The target is the DUF3293 domain-containing protein from Alteromonadaceae, and the binder is a minibinder, a small designed protein.

Target sequence: MIDESLINAYRLAKYIVTYKDEECRLQVGSTSEFVDRMLHQQNIKTAYFITPENPFSCTVSEQENSLRHRRLRKEIDKLQYFYLAGYGTDEAEKWPKESSYLIFTDDESAMHNLAARFGQNALLKIAYKTPTQLLLLEPMHYIVSAK
Starting binder sequence: PPQPKYNLSPEKLAIFKEKYEKIKKFFDDNPDLTPEQLADLVIEMADAISKVLGVGGKFKNERAKLVENFKDDKEGLEEILLNLLILGKSIINQ

Computed backbone of the complex, before any changes:
């Protein structure tokens, strides 16, 4: 179980999605007109914000994170999901940016499994006209429930 | 992102470090592990982490399910083990 200070950091973090020349901020507890428009255009109800970087919030090398990005993109491409690039950081932008993906799919179970496979403590869920949700993962329990 | 912080019993940490190093050495020394062997390392590493962090779990009871779920996905088991080894290293280096 991750501690409360880490959970609060996730809630307060700055999540950015890039589309063409624009940046759109996702904020836990707020709706996003940008994502709502994209969901409508894609005829899909949900999107998920996931990073492959730094499993369990443990910093790893840039080389390891680069390999993790390649693995995640391979999985997304295999499933043919539409996605946008983004990143997460703190409000003051003192954290190194964690490159991330906003993935458009209605398969929440697949997104939980994907985030857990990359050792992530959490992911975001953005449902049409609904506040962005922080979904907490229980990675140790996921190991026995994987697939 | 903020780094995790642990409230560790020194006694439990010493036991964990010994188990971590044994598992890591075995994995590093054996590039051709079977899915069954990888599942054993995953379970052993998960059990060691849960004990040092004080989180409950009976991972040894789930070996057969883990093997069945990943019998055709050896790479997936390797990825899971590598994530657990990263977590284990973070615990030791606190």
């Amino acid at each position: 179980m991750i501690d409360e200070s880490l959970i609060n950091a996730y809630r307060l973090a700055k999540y950015i999605v890039t589309y063409k020349d624009e940046e759109c901020r996702l904020q836990v507890g707020s709706t996003s007109e940008f994502v709502d428009r994209m969901l409508h255009q894609q005829n899909i109800k949900t999107a998920y914000f996931i990073t492959p970087e730094n499993p369990f919030s443990c910093t790893v090398s840039e080389q390891e994170n680069s390999l993790r990005h390649r693995r995640l993109r391979k999985e997304i491409d295999k499933l043919q999901y539409f996605y946008l690039a983004g990143y997460g950081t703190d409000e003051a932008e003192k954290w190194p940016k964690e490159s991330s993906y906003l993935i458009f799919t209605d398969d929440e179970s697949a997104m939980h499994n994907l985030a857990a496979r990359f050792g992530q403590n959490a992911l975001l869920k953005i449902a049409y006209k609904t506040p962005t949700q922080l979904l907490l993962l229980e990675p140790m329990h996921y190991i026995v429930s994987a697939k | 992102p903020p780094q995790p912080k642990y409230n560790l019993s020194p006694e439990k940490l010493a036991i964990f470090k010994e188990k971590y190093e044994k598992i890591k050495k075995f994995f590093d020394d054996n590039p051709d592990l079977t899915p069954e062997q990888l599942a054993d390392l995953v379970i052993e590493m998960a059990d060691a982490i849960s004990k040092v962090l004080g989180v409950g779990g009976k991972f040894k009871n789930e070996r057969a399910k883990l093997v069945e779920n990943f019998k055709d996905d050896k790479e997936g088991l390797e990825e899971i083990l590598l994530n657990l080894l990263i977590l284990g290293k973070s615990i030791i280096n606190q």

Both the structures and the effects described here are expected from a structure prediction model, not measured, and may not reflect real binding.

Asparagine 83 sits on the binder's fourth helix, against the target's Pro55 and Phe56, with hydrogen bonds to Arg68 and to the backbone of Arg117. What happens if the same amide is carried on a longer side chain, through the mutation asparagine 83 to glutamine? The calculation disfavors it, so asparagine stays. Gln83 keeps Phe56 and the hydrogen bond to Arg68, but loses Pro55 and the backbone of Arg117. Nearby, the binder's Asp73 also loses its salt bridge with Arg117. The likely inference is that the extra length suits this spot less well.

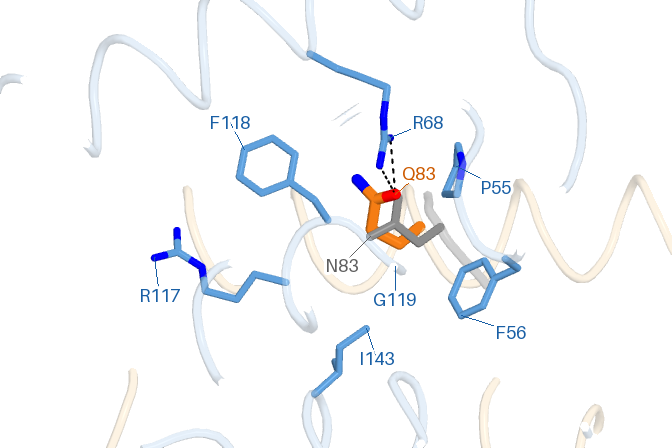
Asparagine 83 to glutamine, with the old side chain in gray, the new one in orange and target residues including Pro55, Phe56, Arg68 and Arg117 in blue. These views use one predicted model apiece and draw its polar contacts as dashes; the text follows the consensus of the predictions, so the two can differ.

Further along the same helix, the binder's Ser90 rests on the target's Cys58. Does a larger polar side chain do anything useful there? Take serine 90 to asparagine. This is a better predicted binder, and Asn90 joins the working design. The direct contact is still Cys58 alone. Elsewhere, the binder's Phe59 now meets His141, Leu66 meets Val144 and Ile80 meets Ile143, while Gln3 gives up a hydrogen bond to the backbone of Ser57. Asparagine's greater size may help it cover Cys58, though the contacts at this position do not prove it.

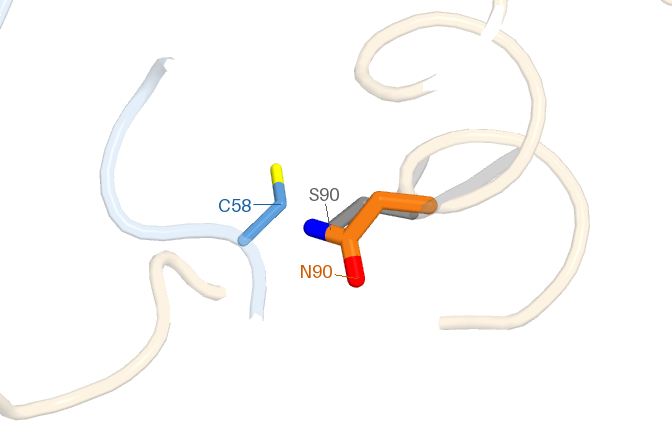
Serine 90 to asparagine beside the target's Cys58.

Now consider the binder's opening loop, where Pro4 lies against the target's Ser57. Proline has no side-chain group to form a hydrogen bond; glutamine does. What should we expect from proline 4 to glutamine? Essentially no change is predicted, and the working design keeps its proline. Gln4 forms a hydrogen bond to the backbone of Met1 and touches Asp3 and Leu6, but the binder's Pro1 lets go of Trp95. A plausible reading is that the new polar contact and the lost packing roughly cancel.

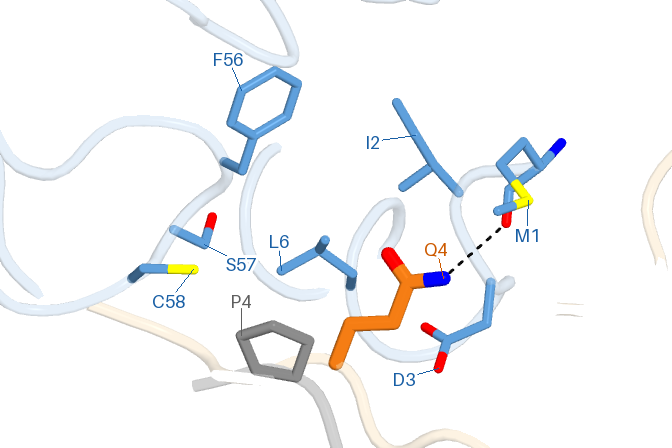
Proline 4 to glutamine near the target's Met1, Asp3, Leu6 and Ser57.

On the third helix, the binder's Glu62 packs against the target's Val144. If a residue faces valine, would it be better off as a valine itself? With glutamate 62 to valine, the mutation is expected to hurt, and Glu62 remains. Val62 still touches Val144, so the direct contact survives. The losses are among its neighbors: Phe59 leaves His141, Leu66 leaves Val144 and Ile80 leaves Ile143, against one gain, Val42 on Ile143. Perhaps the shorter side chain supports this surface less well; matching greasy with greasy is not enough here.

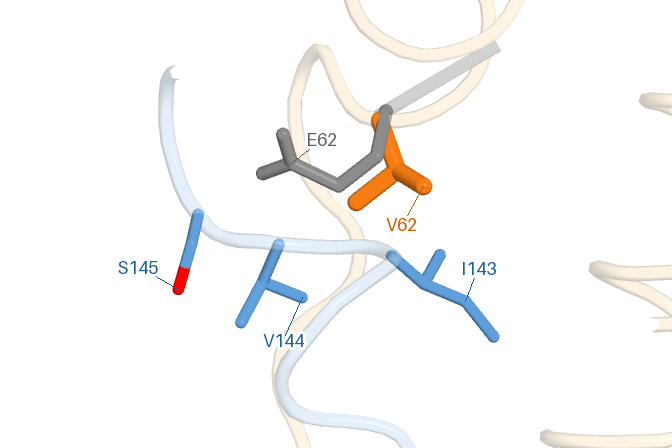
Glutamate 62 to valine facing the target's Ile143 and Val144.

What if two places change together? One step pairs proline 1 to leucine, in the opening loop, with isoleucine 86 to tryptophan, on the fourth helix. The pair is predicted to impair binding, and neither mutation is kept. Pro1 had been lying on the target's Trp95 and Glu98; Leu1 touches Tyr10 instead. Ile86 had been packed on Pro55 and Val60; Trp86 holds both and adds Glu64. So the larger ring does reach more of the target, yet Phe59 loses His141 and Leu66 loses Val144. Tryptophan's bulk may be a burden at 86, but the step cannot separate that from the change at position 1.

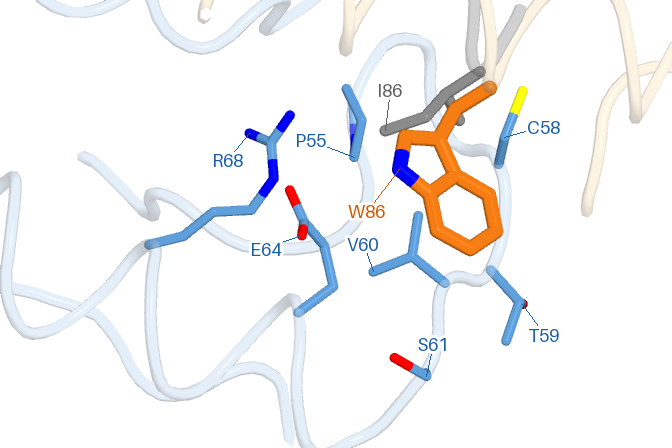
Isoleucine 86 to tryptophan among the target's Pro55, Val60 and Glu64.

Can grease be moved from one position to another on the same helix? Isoleucine 86 to serine removes it, and asparagine 90 to leucine puts it back nearby. The combination is a poorer predicted binder, so Ile86 and Asn90 both stay. Ser86 has only faint contact with Pro55, Cys58, Val60 and Glu64, where isoleucine had packed firmly on Pro55 and Val60. Leu90 still covers Cys58. Phe59 also loses His141 and Val144, despite new contacts from Lys65, Asn69 and Phe70 on the third helix. The small, polar serine probably fills its site poorly, though the blame cannot be divided with certainty.

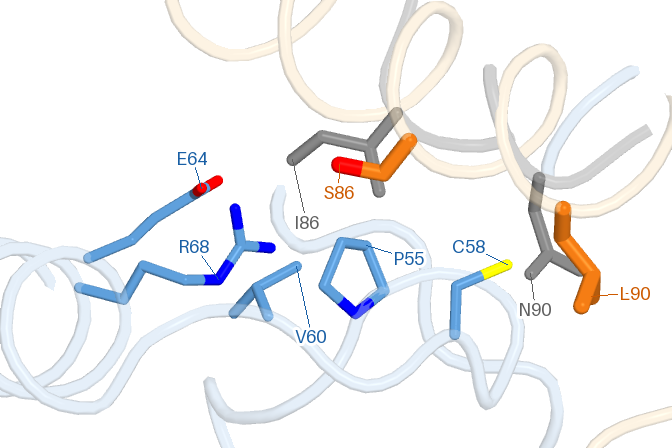
Isoleucine 86 to serine and asparagine 90 to leucine near the target's Pro55, Cys58 and Val60.

The binder's Glu79 makes salt bridges with the target's Arg71 and Arg117, which looks like a textbook arrangement. Is it worth giving up? The next step tries glutamate 79 to leucine together with leucine 87 to tryptophan. The calculation favors the pair, and both mutations enter the working design. Leu79 loses the salt bridges but packs on Arg71, Arg117 and Phe118. At 87, leucine had touched only Phe56, whereas Trp87 spreads over Met1, Phe56, Cys58 and Met140. Broader nonpolar packing is a reasonable explanation, but how much each mutation contributes remains open.

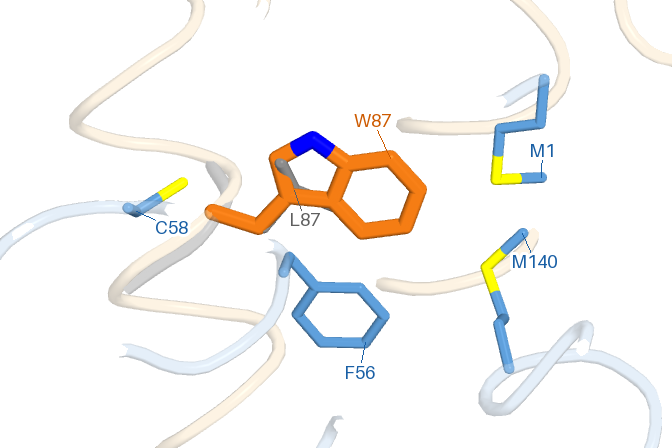
Leucine 87 to tryptophan across the target's Met1, Phe56, Cys58 and Met140.

With Leu79 in place, would a negative charge there now do better? Leucine 79 to aspartate tests exactly that, alone. It is expected to hurt, and leucine stays. Asp79 does form salt bridges with Arg71 and Arg117, and it still packs on Arg71, but it no longer packs on Arg117 or Phe118. The inference is that, in this setting, the regained charge pairing does not make up for the lost nonpolar surface.

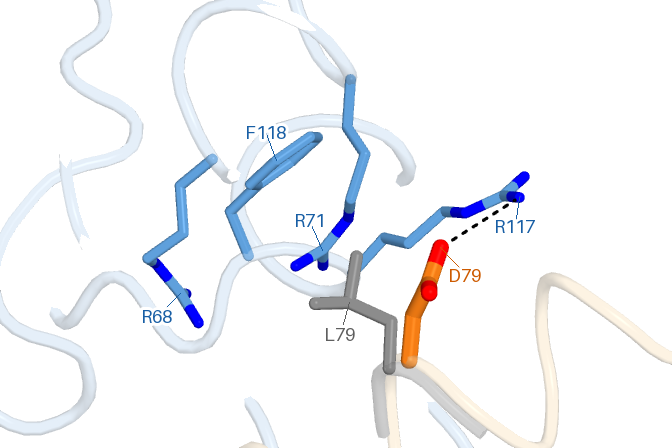
Leucine 79 to aspartate beside the target's Arg71, Arg117 and Phe118.

Suppose instead that position 79 becomes aromatic while its neighbor becomes charged: leucine 79 to tyrosine with asparagine 83 to glutamate. How does that pair fare? It is predicted to impair binding by a wide margin, and the working design is unchanged. Tyr79 touches only Arg71. Glu83 gains salt bridges with Arg68 and Arg71, but loses Pro55 and the hydrogen bond to the backbone of Arg117. Leu84, Ile86 and Trp87 each drop a contact as well. Attractive charges seem unable to repay so much lost packing, although the two mutations cannot be judged apart.

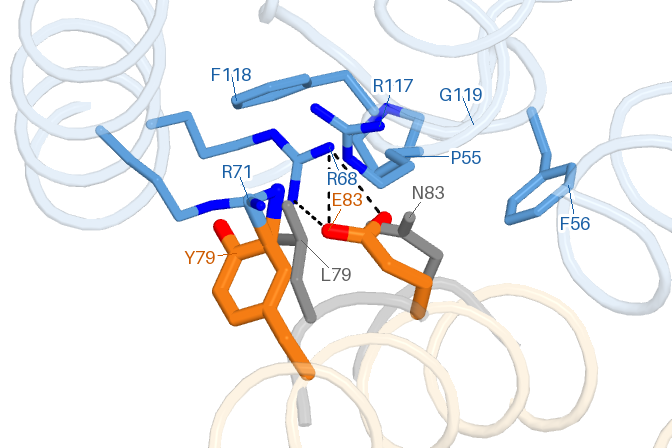
Asparagine 83 to glutamate and leucine 79 to tyrosine near the target's Arg68, Arg71, Arg117 and Phe118.

Back in the opening loop, the binder's Pro2 nestles against Leu6, Ala9 and Trp95 of the target. Could a big aromatic ring use that greasy patch more fully? Proline 2 to tryptophan is tried with asparagine 69 to aspartate, on the third helix. Together they make a poorer predicted binder, and both are dropped. Trp2 keeps Leu6 and Trp95, adds Ser57 and a hydrogen bond to Ser5, but loses Ala9. At 69, where asparagine had barely met Lys147, the binder's backbone now makes a hydrogen bond to that lysine. Asp73 also gains a salt bridge with Arg71. The contacts, mostly gains, do not explain the result.

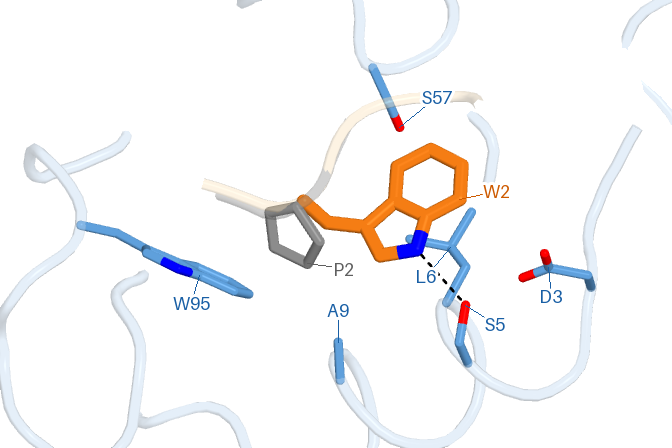
Proline 2 to tryptophan near the target's Ser5, Leu6, Ala9 and Trp95.

The binder's Leu82, on the fourth helix, only grazes the target's Glu64 and Arg71. Does a side chain with more reach and a hydroxyl group improve matters? Leucine 82 to tyrosine is disfavored by the calculation, and leucine is retained. Yet Tyr82 packs on Glu64 and forms a hydrogen bond with it, and Pro1 picks up Glu98. Nothing in these contacts accounts for the poorer outcome. It is a useful caution: a new hydrogen bond is no guarantee of a better prediction.

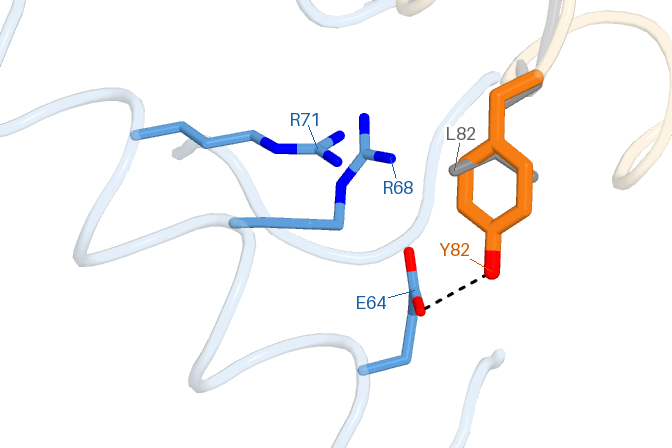
Leucine 82 to tyrosine reaching the target's Glu64.

How much does the binder depend on two of its leucines? One step changes leucine 66 to glutamine, on the third helix, and leucine 84 to alanine, on the fourth. The double mutation is expected to hurt, so both leucines stay. Leu84 had packed on Phe56 and Met140; Ala84 just brushes Phe56. Gln66 trades slight contact with Ile143 and Val144 for slight contact with Ala116. The whole binder also shifts on the target, and Phe59 loses Met140 and His141. Alanine's small size likely leaves a gap at 84, but the shift and the pairing blur the verdict.

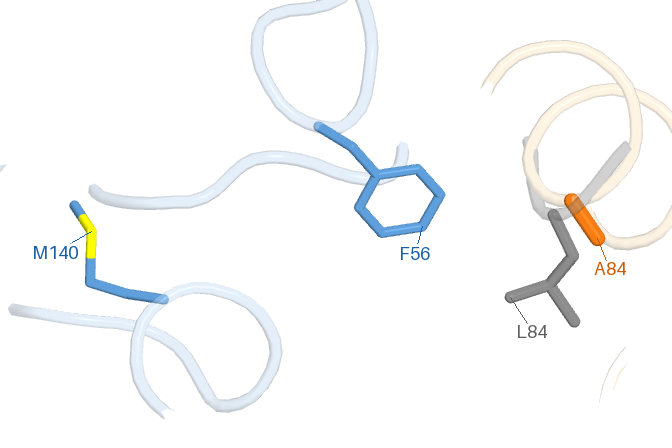
Leucine 84 to alanine near the target's Phe56 and Met140.

What if position 66 is made smaller yet stays nonpolar? Leucine 66 to alanine arrives with aspartate 73 to leucine, which removes a salt bridge with Arg117 from a binder loop. The prediction barely moves, and neither mutation is adopted. Ala66 packs on Ile143, but Leu73 finds no lasting contact with the target. Lys65 and Phe70 gain contacts while Ile80 loses Ile143. Gains and losses may offset each other, and the pair hides what either does alone.

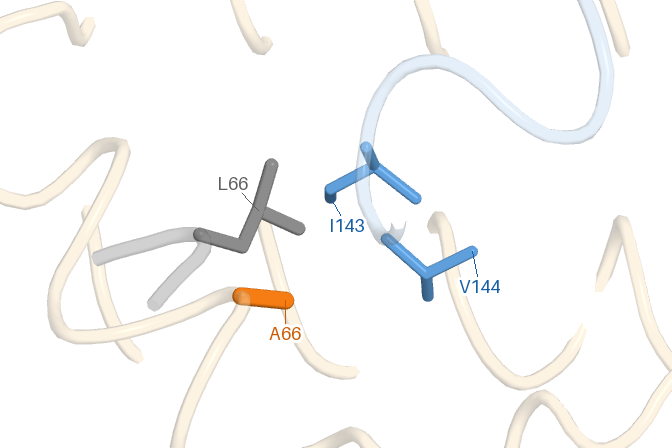
Leucine 66 to alanine facing the target's Ile143 and Val144.

And if position 66 goes the other way, to the largest side chain of all? Leucine 66 to tryptophan, on its own, is a poorer predicted binder, and Leu66 remains. For all its size, Trp66 only skims Tyr142 and Ile143, while Phe59 loses His141 and Trp87 loses Cys58. The ring is probably too bulky to settle against this part of the target.

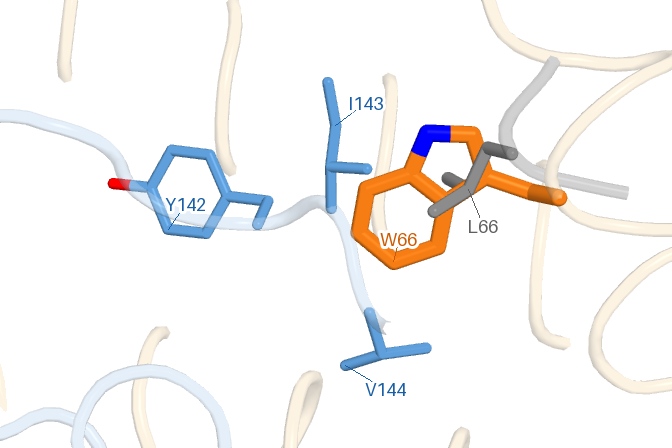
Leucine 66 to tryptophan near the target's Tyr142, Ile143 and Val144.

The surroundings of Asn83 have changed since the first step, with Leu79 and Trp87 now on the same helix. Does asparagine 83 to glutamine read differently here? No: it is again predicted to impair binding, and asparagine holds its place. This time Gln83 keeps Pro55, Phe56 and the hydrogen bonds to Arg68 and the backbone of Arg117, and even adds Phe118. The contacts therefore do not explain the loss; a poorer fit for the longer chain is possible, but not shown.

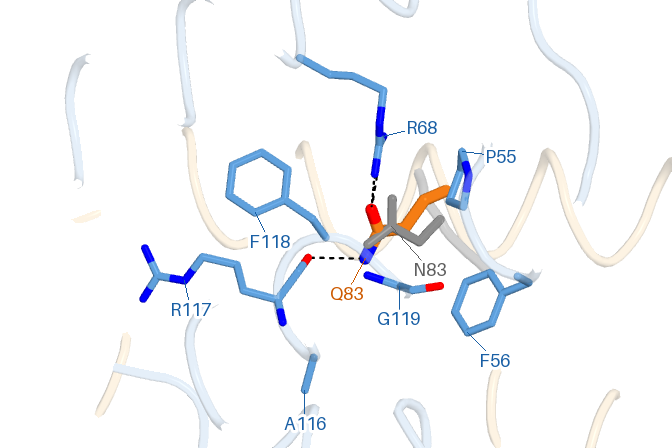
Asparagine 83 to glutamine in the newer background, near the target's Pro55, Phe56, Arg68, Arg117 and Phe118.

Between alanine and leucine in size lies valine. What does leucine 66 to valine do? It is predicted to improve binding, and Val66 joins the working design. Leu66 had only skimmed Ile143 and Val144; Val66 packs on Ile143. Around it, Phe59 also reaches Ile143, Phe70 reaches Tyr142, and Asn69 forms a hydrogen bond to the backbone of Ile143. A compact nonpolar side chain seems to let this stretch of helix sit well against the target.

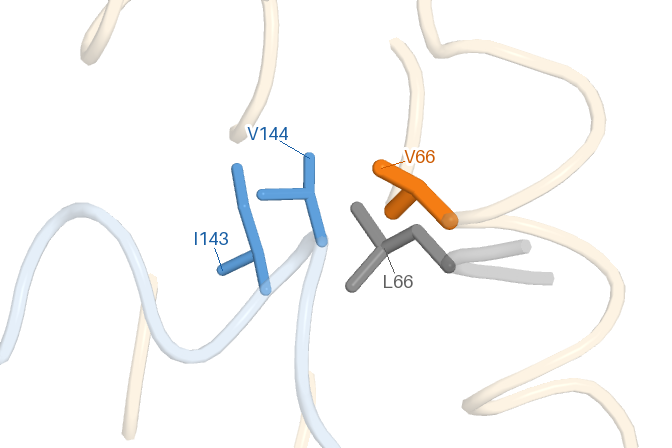
Leucine 66 to valine packing toward the target's Ile143.

The working design at this point is the overall best, and by a large margin a better predicted binder than the starting one. It carries asparagine 90, leucine 79, tryptophan 87 and valine 66.

Final binder sequence: PPQPKYNLSPEKLAIFKEKYEKIKKFFDDNPDLTPEQLADLVIEMADAISKVLGVGGKFKNERAKVVENFKDDKEGLELILLNLLIWGKNIINQ

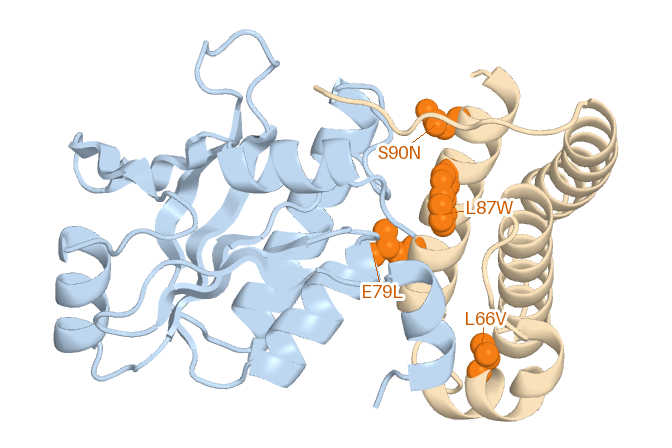
The whole final complex, with the target in pale blue, the binder in pale orange and the side chains that differ from the start as orange spheres.

So what does this target want from a binder? The predictions favor a fourth helix with asparagine at 83, facing Pro55, Phe56, Arg68 and Arg117; glutamine does worse there in two backgrounds. They favor leucine at 79 over aspartate, even beside two arginines, so avoid assuming that charge pairing wins. Broad tryptophan at 87 looks promising over Phe56, Cys58 and Met140, though it arrived together with Leu79. Asparagine suits 90, over Cys58. Keep isoleucine at 86 and leucine at 84 as sensible nonpolar choices, remembering that their replacements were tested only in pairs. Leucine at 82 is favored over tyrosine.

On the third helix, the predictions favor compact valine at 66, against Ile143, and disfavor bulky tryptophan; glutamate at 62 is better than valine. In the opening loop, proline at 2 is the cautious choice, while position 4 tolerates glutamine. Above all, avoid swapping well-fitted packing for extra size or charge merely because it promises another contact.